User: What chemical problem does this site on the Zn-ribbon domain-containing OB-fold protein from Burkholderiaceae pose?

Target: MNLVVFRCGQCDTVVFPARYFCPHCGVADWEAQVVEAGTIEETTAVRHRVGAQHGEAVHLATVRTTAGPRVIARLDKPMHAGDTLWLELDDAMRVLGHAARQSVPDPQIR

Starting minibinder, 80 residues: DEERELRLALARALAELERKYPDDYPEFVDQFEQSGDIELGIVFIFIIYKKYGNSPDFSEEIKKSIEEIAEKYGIDLERN

Backbone model:
């Protein structure tokens, strides 16, 4: 689903995820804004011993979104600092980052 | 279960970091709380640990807690 950030209607501070009060001015007046892209600042490969999924690295990135806030995104493949990333939110509320813009394959394009 | 235990340990460590260093990446704490994403929690804690872990101003209590979590759960990170 779309990644949505929240702009304060009073002071234009942008946050992700949603907050009850604006951390800058204290007003609870939010405008939702879709963000599609960002730039990778750092990447990390994480391994740990916990869970049913054995030992494979999970690739994550610190991403500066085009709307301003930073997020940590799960990568669908290894990427590098400075790369452009296409962003979405999954059903578990995790931010996903893709190297290619997300679209469904269209079997009826012919 | 062990996954729940790790998530709780990360949540405690992140809450201490937010309380002691409220200006350092508060948005990532909120992101962890929204998703419960274990790997996100690990990345955030390690970012803070690498940034501040050798500073004389960094809380020794928080440092020990992070190091204990990493040892107990076999956490390994490779930055690129």
């Amino acid at each position: 689903m779309n990644l949505v950030v929240f702009r304060c209607g009073q002071c234009d501070t942008v946050v992700f995820p949603a907050r009850y009060f604006c951390p800058h001015c204290g007003v609870a007046d939010w405008e939702a804004q879709v963000v599609e892209a960002g730039t990778i600042e750092e990447t990390t490969a994480v391994r740990h011993r916990v869970g049913a999924q054995h030992g494979e690295a999970v690739h994550l990135a610190t991403v500066r979104t085009t709307a301003g806030p930073r997020v940590i995104a799960r990568l669908d493949k290894p990427m590098h600092a400075g790369d452009t990333l296409w962003l979405e939110l999954d059903d578990a509320m995790r931010v996903l980052g893709h190297a290619a813009r997300q679209s469904v394959p269209d079997p009826q394009i012919r | 279960d062990e996954e729940r235990e790790l998530r709780l340990a990360l949540a405690r460590a992140l809450a201490e970091l937010e309380r002691k260093y409220p200006d350092d990446y508060p948005e990532f704490v909120d992101q962890f709380e929204q998703s419960g994403d274990i790997e996100l929690g690990i990345v955030f804690i390690f970012i803070i640990y690498k940034k501040y872990g050798n500073s004389p101003d960094f809380s020794e209590e928080i440092k020990k807690s992070i190091e204990e979590i990493a040892e107990k759960y076999g956490i390994d990170l490779e930055r690129n």

Expert: The site mixes greasy and polar groups across strands and loops. A binder has to cover the target's Val46, Leu60 and Ile72 while accommodating its Thr44, Thr62, Glu42 and several arginines, and burying a polar group without a partner is costly. All structures and outcomes here are computed, and none is backed by experiment.

User: The starting binder is the current lead, and its Arg79 forms a salt bridge with target Glu42. Does Arg79 to Lys undermine it?

Expert: No, it is predicted to keep pace. Lysine preserves the charge and the bridge, so the lead stands.

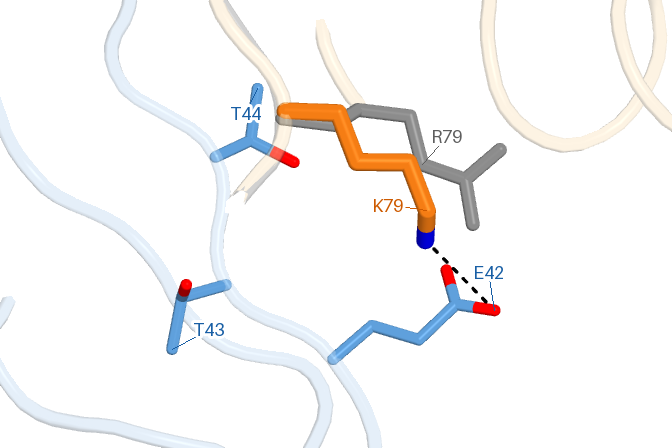
Arg79 to Lys beside target Glu42, Thr43 and Thr44, with the old side chain gray, the new one orange and target residues blue. Each close-up shows one of several predicted models, with close polar atoms joined by dashes; the text follows the consensus of the predictions, so the two can differ.

User: Binder Lys51, in helix 3, has no lasting hold on the target. Would Lys51 to Arg mature affinity?

Expert: No, predicted affinity stays flat. Arginine finds no stable partner either.

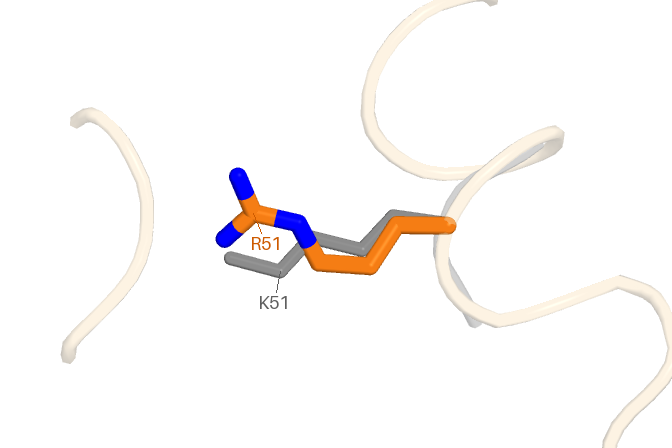
Lys51 to Arg, with no target residue near enough to draw.

User: Glu78, in the binder's tail, hydrogen-bonds backbone to backbone with target Ala45. Should Glu78 to Leu bind worse?

Expert: No, it should bind about the same. Leucine keeps that bond and rests against target Ala45 and Arg47, but binder Tyr25 and Asn80 lose contacts, perhaps cancelling the gain.

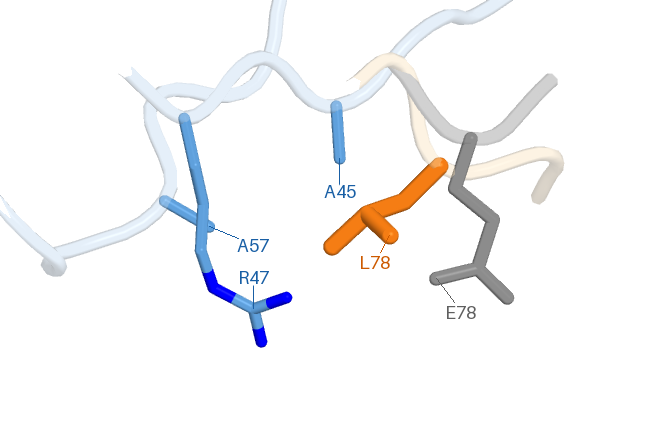
Glu78 to Leu near target Ala45, Arg47 and Ala57.

User: Binder Gln31 touches target Phe16 and bonds to the Ile72 backbone. Binder Ile42 lies against target Val46 and His48, while binder Tyr73 touches target Val50 and pairs backbones with Arg49. Does a mutant with Gln31 to Asn, Ile42 to Glu and Tyr73 to Pro retain, exceed or fall short of the lead's binding?

Expert: It is predicted to fall far short, with no reliable bound arrangement. Asparagine shortens the reach, glutamate puts charge against a greasy patch, and proline can disrupt helix 4. Any of these could be responsible.

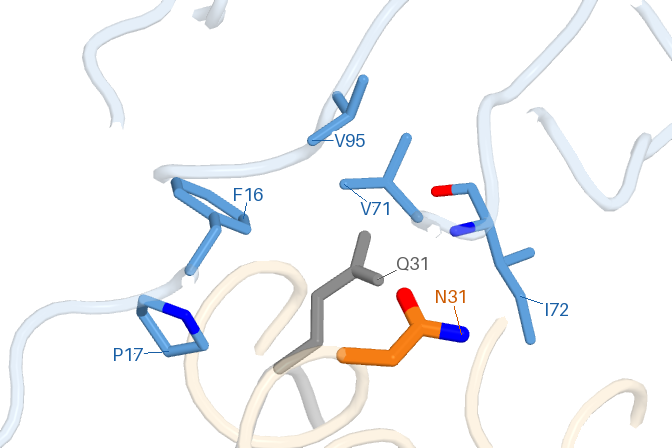
Gln31 to Asn, overlaid on the earlier design's pose, near target Phe16, Val71 and Ile72.

User: Glu2, in binder helix 1, leans on target Val50. Could Glu2 to Leu boost binding?

Expert: No, binding likely stays level in the model. Although greasier, leucine does not settle on the valine. Binder Gly74 and Ile75 gain contacts along that target loop while others fade.

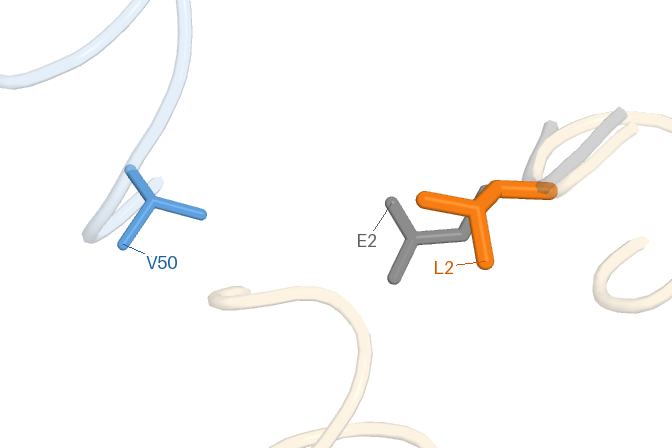
Glu2 to Leu beside target Val50.

User: Tyr25, in binder helix 2, rests against target Arg70. Does Tyr25 to Ile give the target a stronger partner?

Expert: No, an equivalent one is predicted. Isoleucine loses the contact, suggesting that the ring contributes little.

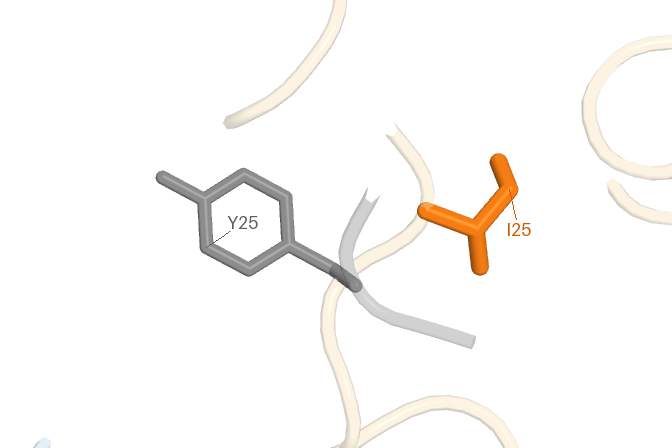
Tyr25 to Ile, with the old binder overlaid on the new pose and no target residue in drawing range.

User: Binder Val43 sits against target Thr44 and Leu60. Do Val43 to Ala, Tyr73 to Phe and Arg79 to Glu together undermine the lead, given those contacts, the tyrosine's backbone bond and the arginine's bridge?

Expert: No, the mutant is predicted to keep pace. Alanine retains only target Leu60, phenylalanine keeps target Val50 but loses the backbone bond, and glutamate gives up the bridge. Binder Lys51 now pairs with target Glu42, which may compensate.

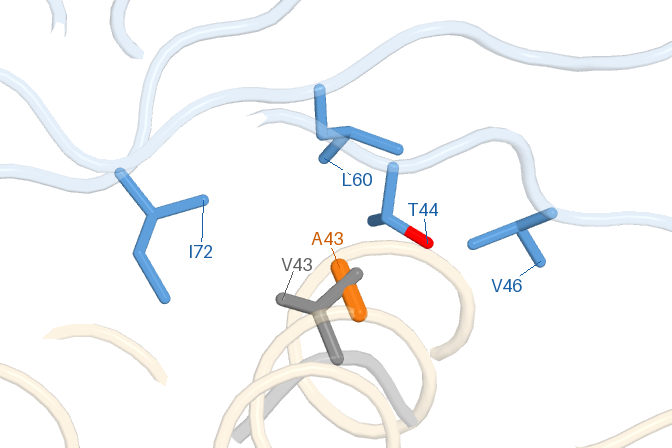
Val43 to Ala among target Thr44, Val46, Leu60 and Ile72.

User: The backbone of binder Glu71, in helix 4, bonds to target Arg49. Would Glu71 to Phe mature affinity?

Expert: No, computed affinity is flat. The ring merely grazes the arginine, so the original bond seems dispensable. The starting design still leads.

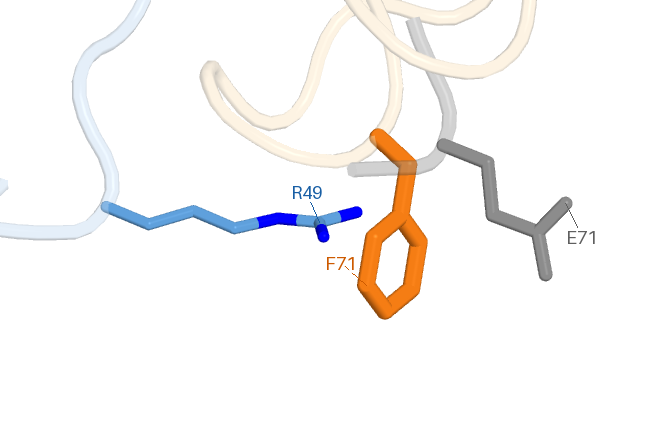
Glu71 to Phe beside target Arg49.

User: In binder helix 3, Val43 meets target Thr44 and Leu60, Ile47 skims target Glu42 and Thr62, and Lys50 has no regular partner. Should Val43 to His, Ile47 to Val and Lys50 to Arg bind worse?

Expert: No, this mutant should bind better, and it becomes the current lead. His43 nestles among target Thr43, Thr44, Leu60, Ala61 and Ile72, hydrogen-bonding to Thr44 and Thr62. Binder Val47 touches target Glu42, while binder Arg50 forms a salt bridge with that glutamate and bonds to the target's Thr43 backbone. Polar groups plausibly suit this threonine-rich surface, though the credit cannot be divided among the mutations.

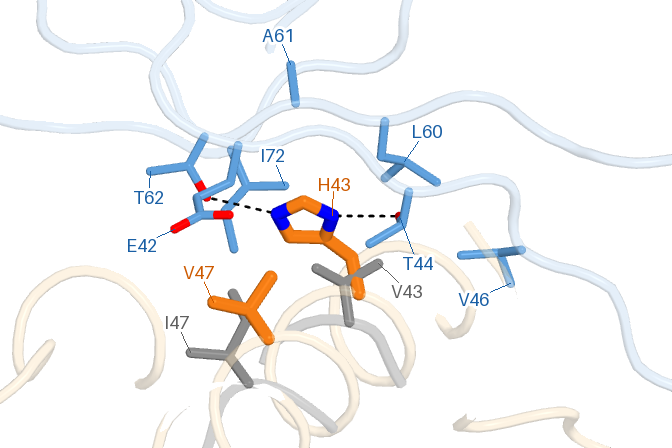
Val43 to His and Ile47 to Val near target Glu42, Thr44, Leu60, Thr62 and Ile72.

User: In this lead, binder Ser35 makes no lasting contact, while binder Asn80 touches target Thr44 and bonds to the Ala45 backbone. Does Ser35 to Glu with Asn80 to His retain, exceed or fall short of its binding?

Expert: It falls short in the prediction. Glutamate reaches target Arg94, but histidine lets go, and binder helix 1 slips off target Val50. Those losses may outweigh the new contact.

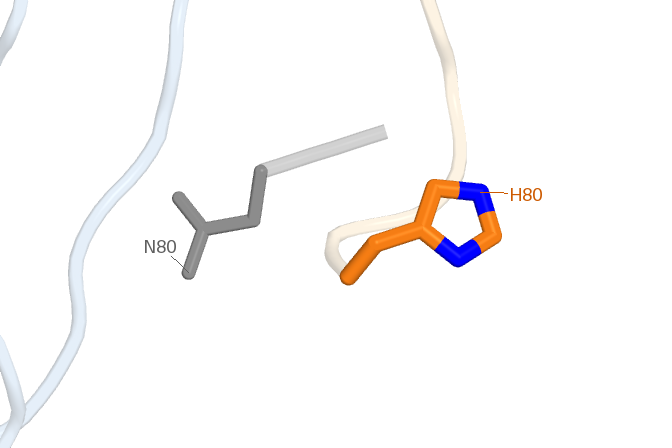
Asn80 to His, with the old binder overlaid on the new pose and no target residue close enough to show.

User: Binder Tyr25 and Glu71 now only brush target Arg70 and Arg49, respectively, and binder Ile38 lies against target His48. Could Tyr25 to Phe, Ile38 to Met and Glu71 to Tyr boost binding?

Expert: No, they likely reduce it, according to the model. Phenylalanine and methionine find no firm contact, tyrosine only brushes the arginine, and helix 1 again leaves target Val50. Lost packing may matter, but no single mutation can be blamed.

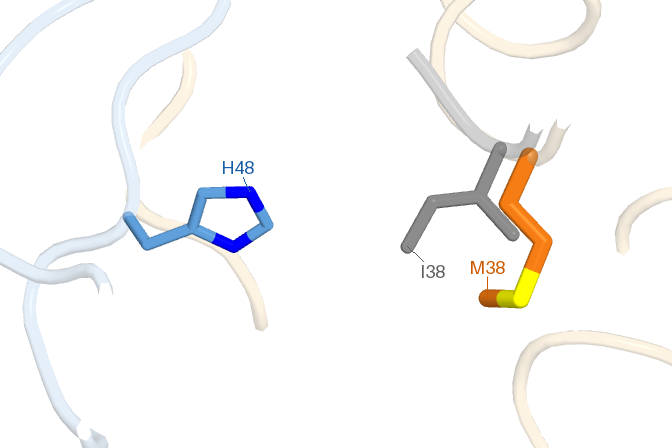
Ile38 to Met beside target His48.

User: Pro26, in binder helix 2, grazes target Arg19. Does Pro26 to Asp make a stronger partner?

Expert: Yes, a stronger one is predicted, and it becomes the current lead. Aspartate itself has no stable target contact. However, binder Gln31 gains target Val71 and a bond to the Arg70 backbone, and binder Asp37 bridges to target Arg94, while some packing elsewhere is lost. The benefit seems indirect, perhaps because removing proline lets the helix settle differently.

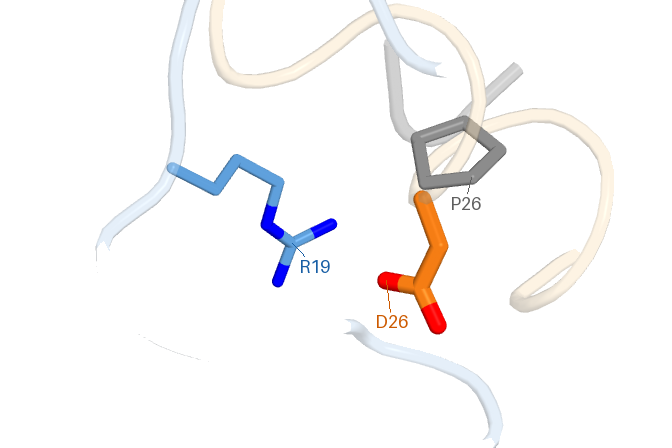
Pro26 to Asp near target Arg19.

User: Binder Ile38 is now free of steady contact, and binder His43 bonds to target Thr44 and Thr62, including the latter's backbone. Does Ile38 to Leu with His43 to Phe undermine the lead?

Expert: Yes, predicted binding drops sharply. Leucine stays unengaged, while phenylalanine fills much the same space as histidine but cannot make its hydrogen bonds. The recent gains at binder Gln31 and Asp37 also vanish. The missing histidine bonds are the likelier cause, although this pair does not isolate them.

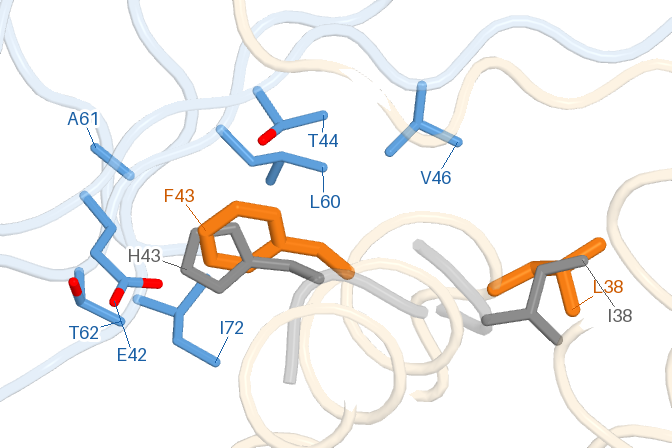
His43 to Phe and Ile38 to Leu, with target Thr44, Leu60, Thr62 and Ile72.

User: The binder's terminal Asn80 now just skims target Thr43. Would Asn80 to Gln mature affinity?

Expert: No, predicted affinity is unchanged. The longer amide finds no consistent partner, so the lead keeps asparagine.

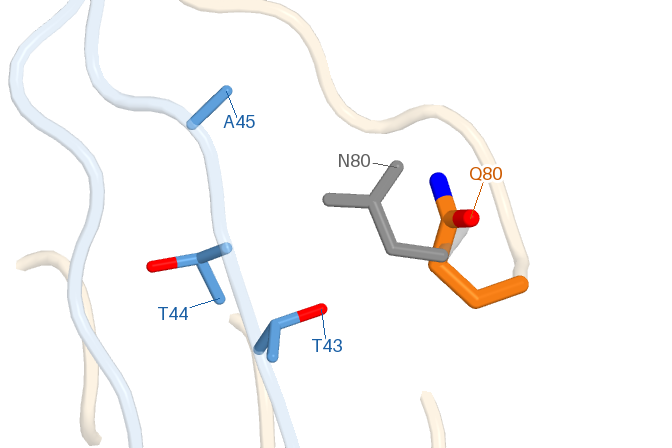
Asn80 to Gln near target Thr43, Thr44 and Ala45.

User: Phe28, in binder helix 2, packs against target Thr62, Arg70 and Ile72. Should Phe28 to Tyr bind worse?

Expert: Yes, it should bind far worse. Tyrosine gains a hydrogen bond to target Thr62 but loses Arg70, and binder Gln31 loses its hold on target Val71 and the Arg70 backbone. Accommodating the hydroxyl probably shifts the ring and its neighbors, costing more than the new bond repays.

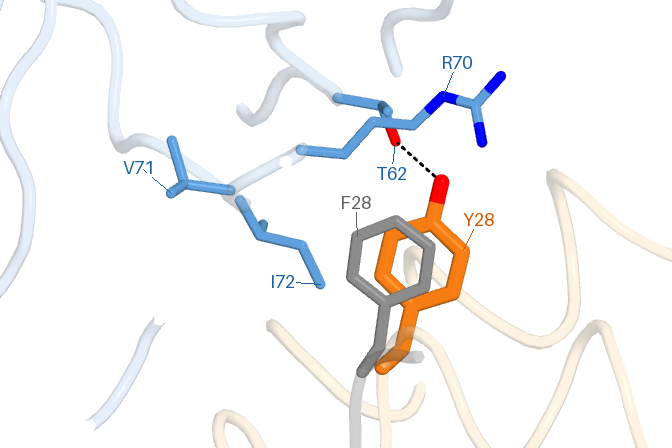
Phe28 to Tyr among target Thr62, Arg70, Val71 and Ile72.

User: Binder Tyr73 now only brushes target Arg47, His48 and Arg49, and binder Asn80 still skims target Thr43. Does Tyr73 to Leu with Asn80 to Gln retain, exceed or fall short of the lead's binding?

Expert: It is predicted to exceed it, and becomes the current lead. Leucine settles against target His48, and glutamine bonds to the target's Ala45 backbone. Since glutamine alone made no difference, leucine appears to supply the gain, by itself or in partnership. Its smaller side chain may fit this loop better.

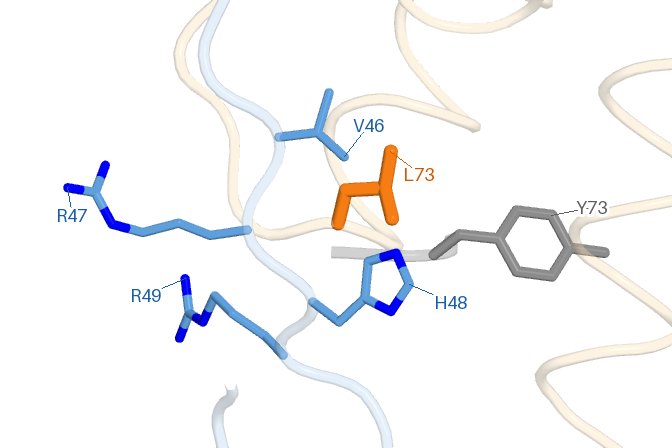
Tyr73 to Leu beside target Val46, Arg47, His48 and Arg49.

User: In binder helix 3, Phe46 lightly touches target Thr44, and Lys51 has no steady partner. Could Phe46 to His with Lys51 to Arg boost binding?

Expert: No, modelled binding falls steeply. Histidine presses against target Thr44 and arginine bridges to target Glu42, yet binder Phe28 loses target Thr62, and binder Gln31 loses target Val71 and the Arg70 backbone. The arginine was neutral in the starting design, so suspicion falls on the histidine, though it is never tried alone.

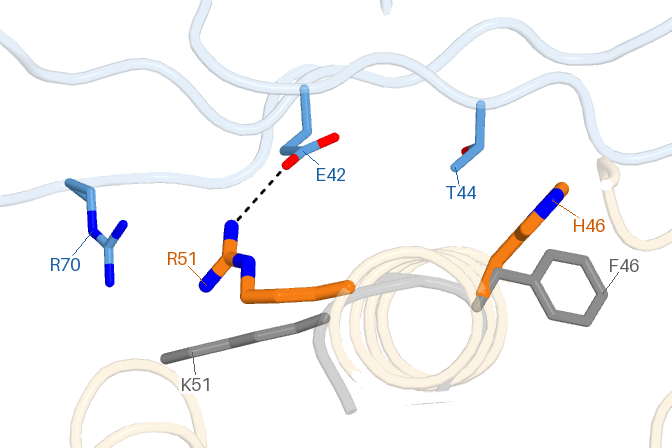
Phe46 to His and Lys51 to Arg near target Glu42, Thr44 and Arg70.

User: Which design is best overall?

Expert: The current lead, carrying Pro26 to Asp, Val43 to His, Ile47 to Val, Lys50 to Arg, Tyr73 to Leu and Asn80 to Gln. It is predicted to bind far better than the start, with a confidently modelled interface.

Final sequence: DEERELRLALARALAELERKYPDDYDEFVDQFEQSGDIELGIHFIFVIYRKYGNSPDFSEEIKKSIEEIAEKLGIDLERQ

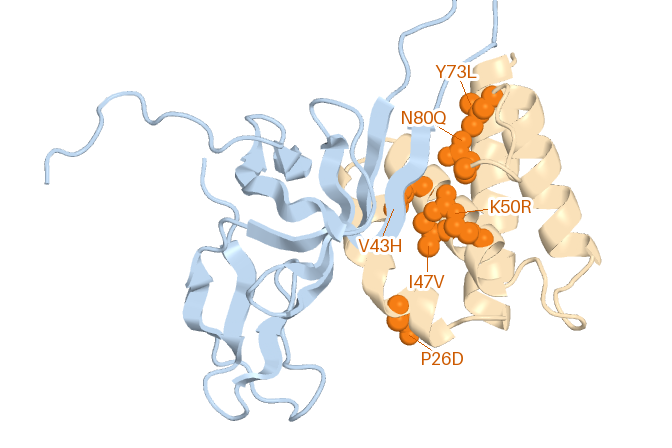
The final complex, with the target pale blue, the binder pale orange and side chains that differ from the start as orange spheres.

User: What does this target want from a binder?

Expert: The predictions favor an interface carried by helices 2 and 3. Binder position 28 suits a plain aromatic ring against target Thr62, Arg70 and Ile72, with Gln31 nearby bonding to the target backbone. Position 43 suits histidine, which both packs and bonds to target Thr44 and Thr62. Binder Leu40 and Ile42 cover target Ile72 and Val46, and leucine at binder position 73 fits against target His48.

Around this core, the favored design pairs opposite charges: binder Glu27, Asp30, Asp37 and Glu39 meet target arginines, and binder Arg50 meets target Glu42. Aspartate is preferred over proline at binder position 26, while positions 2, 25, 71, 78 and 79 tolerate the swaps made in the starting design.

The predictions argue against tyrosine at binder position 28 and, less certainly, phenylalanine at 43, histidine at 46, and the combination of Asn31, Glu42 and Pro73 in the binder. They also disfavor adding a salt bridge or hydrogen bond when it loosens the grip of binder Phe28 and Gln31.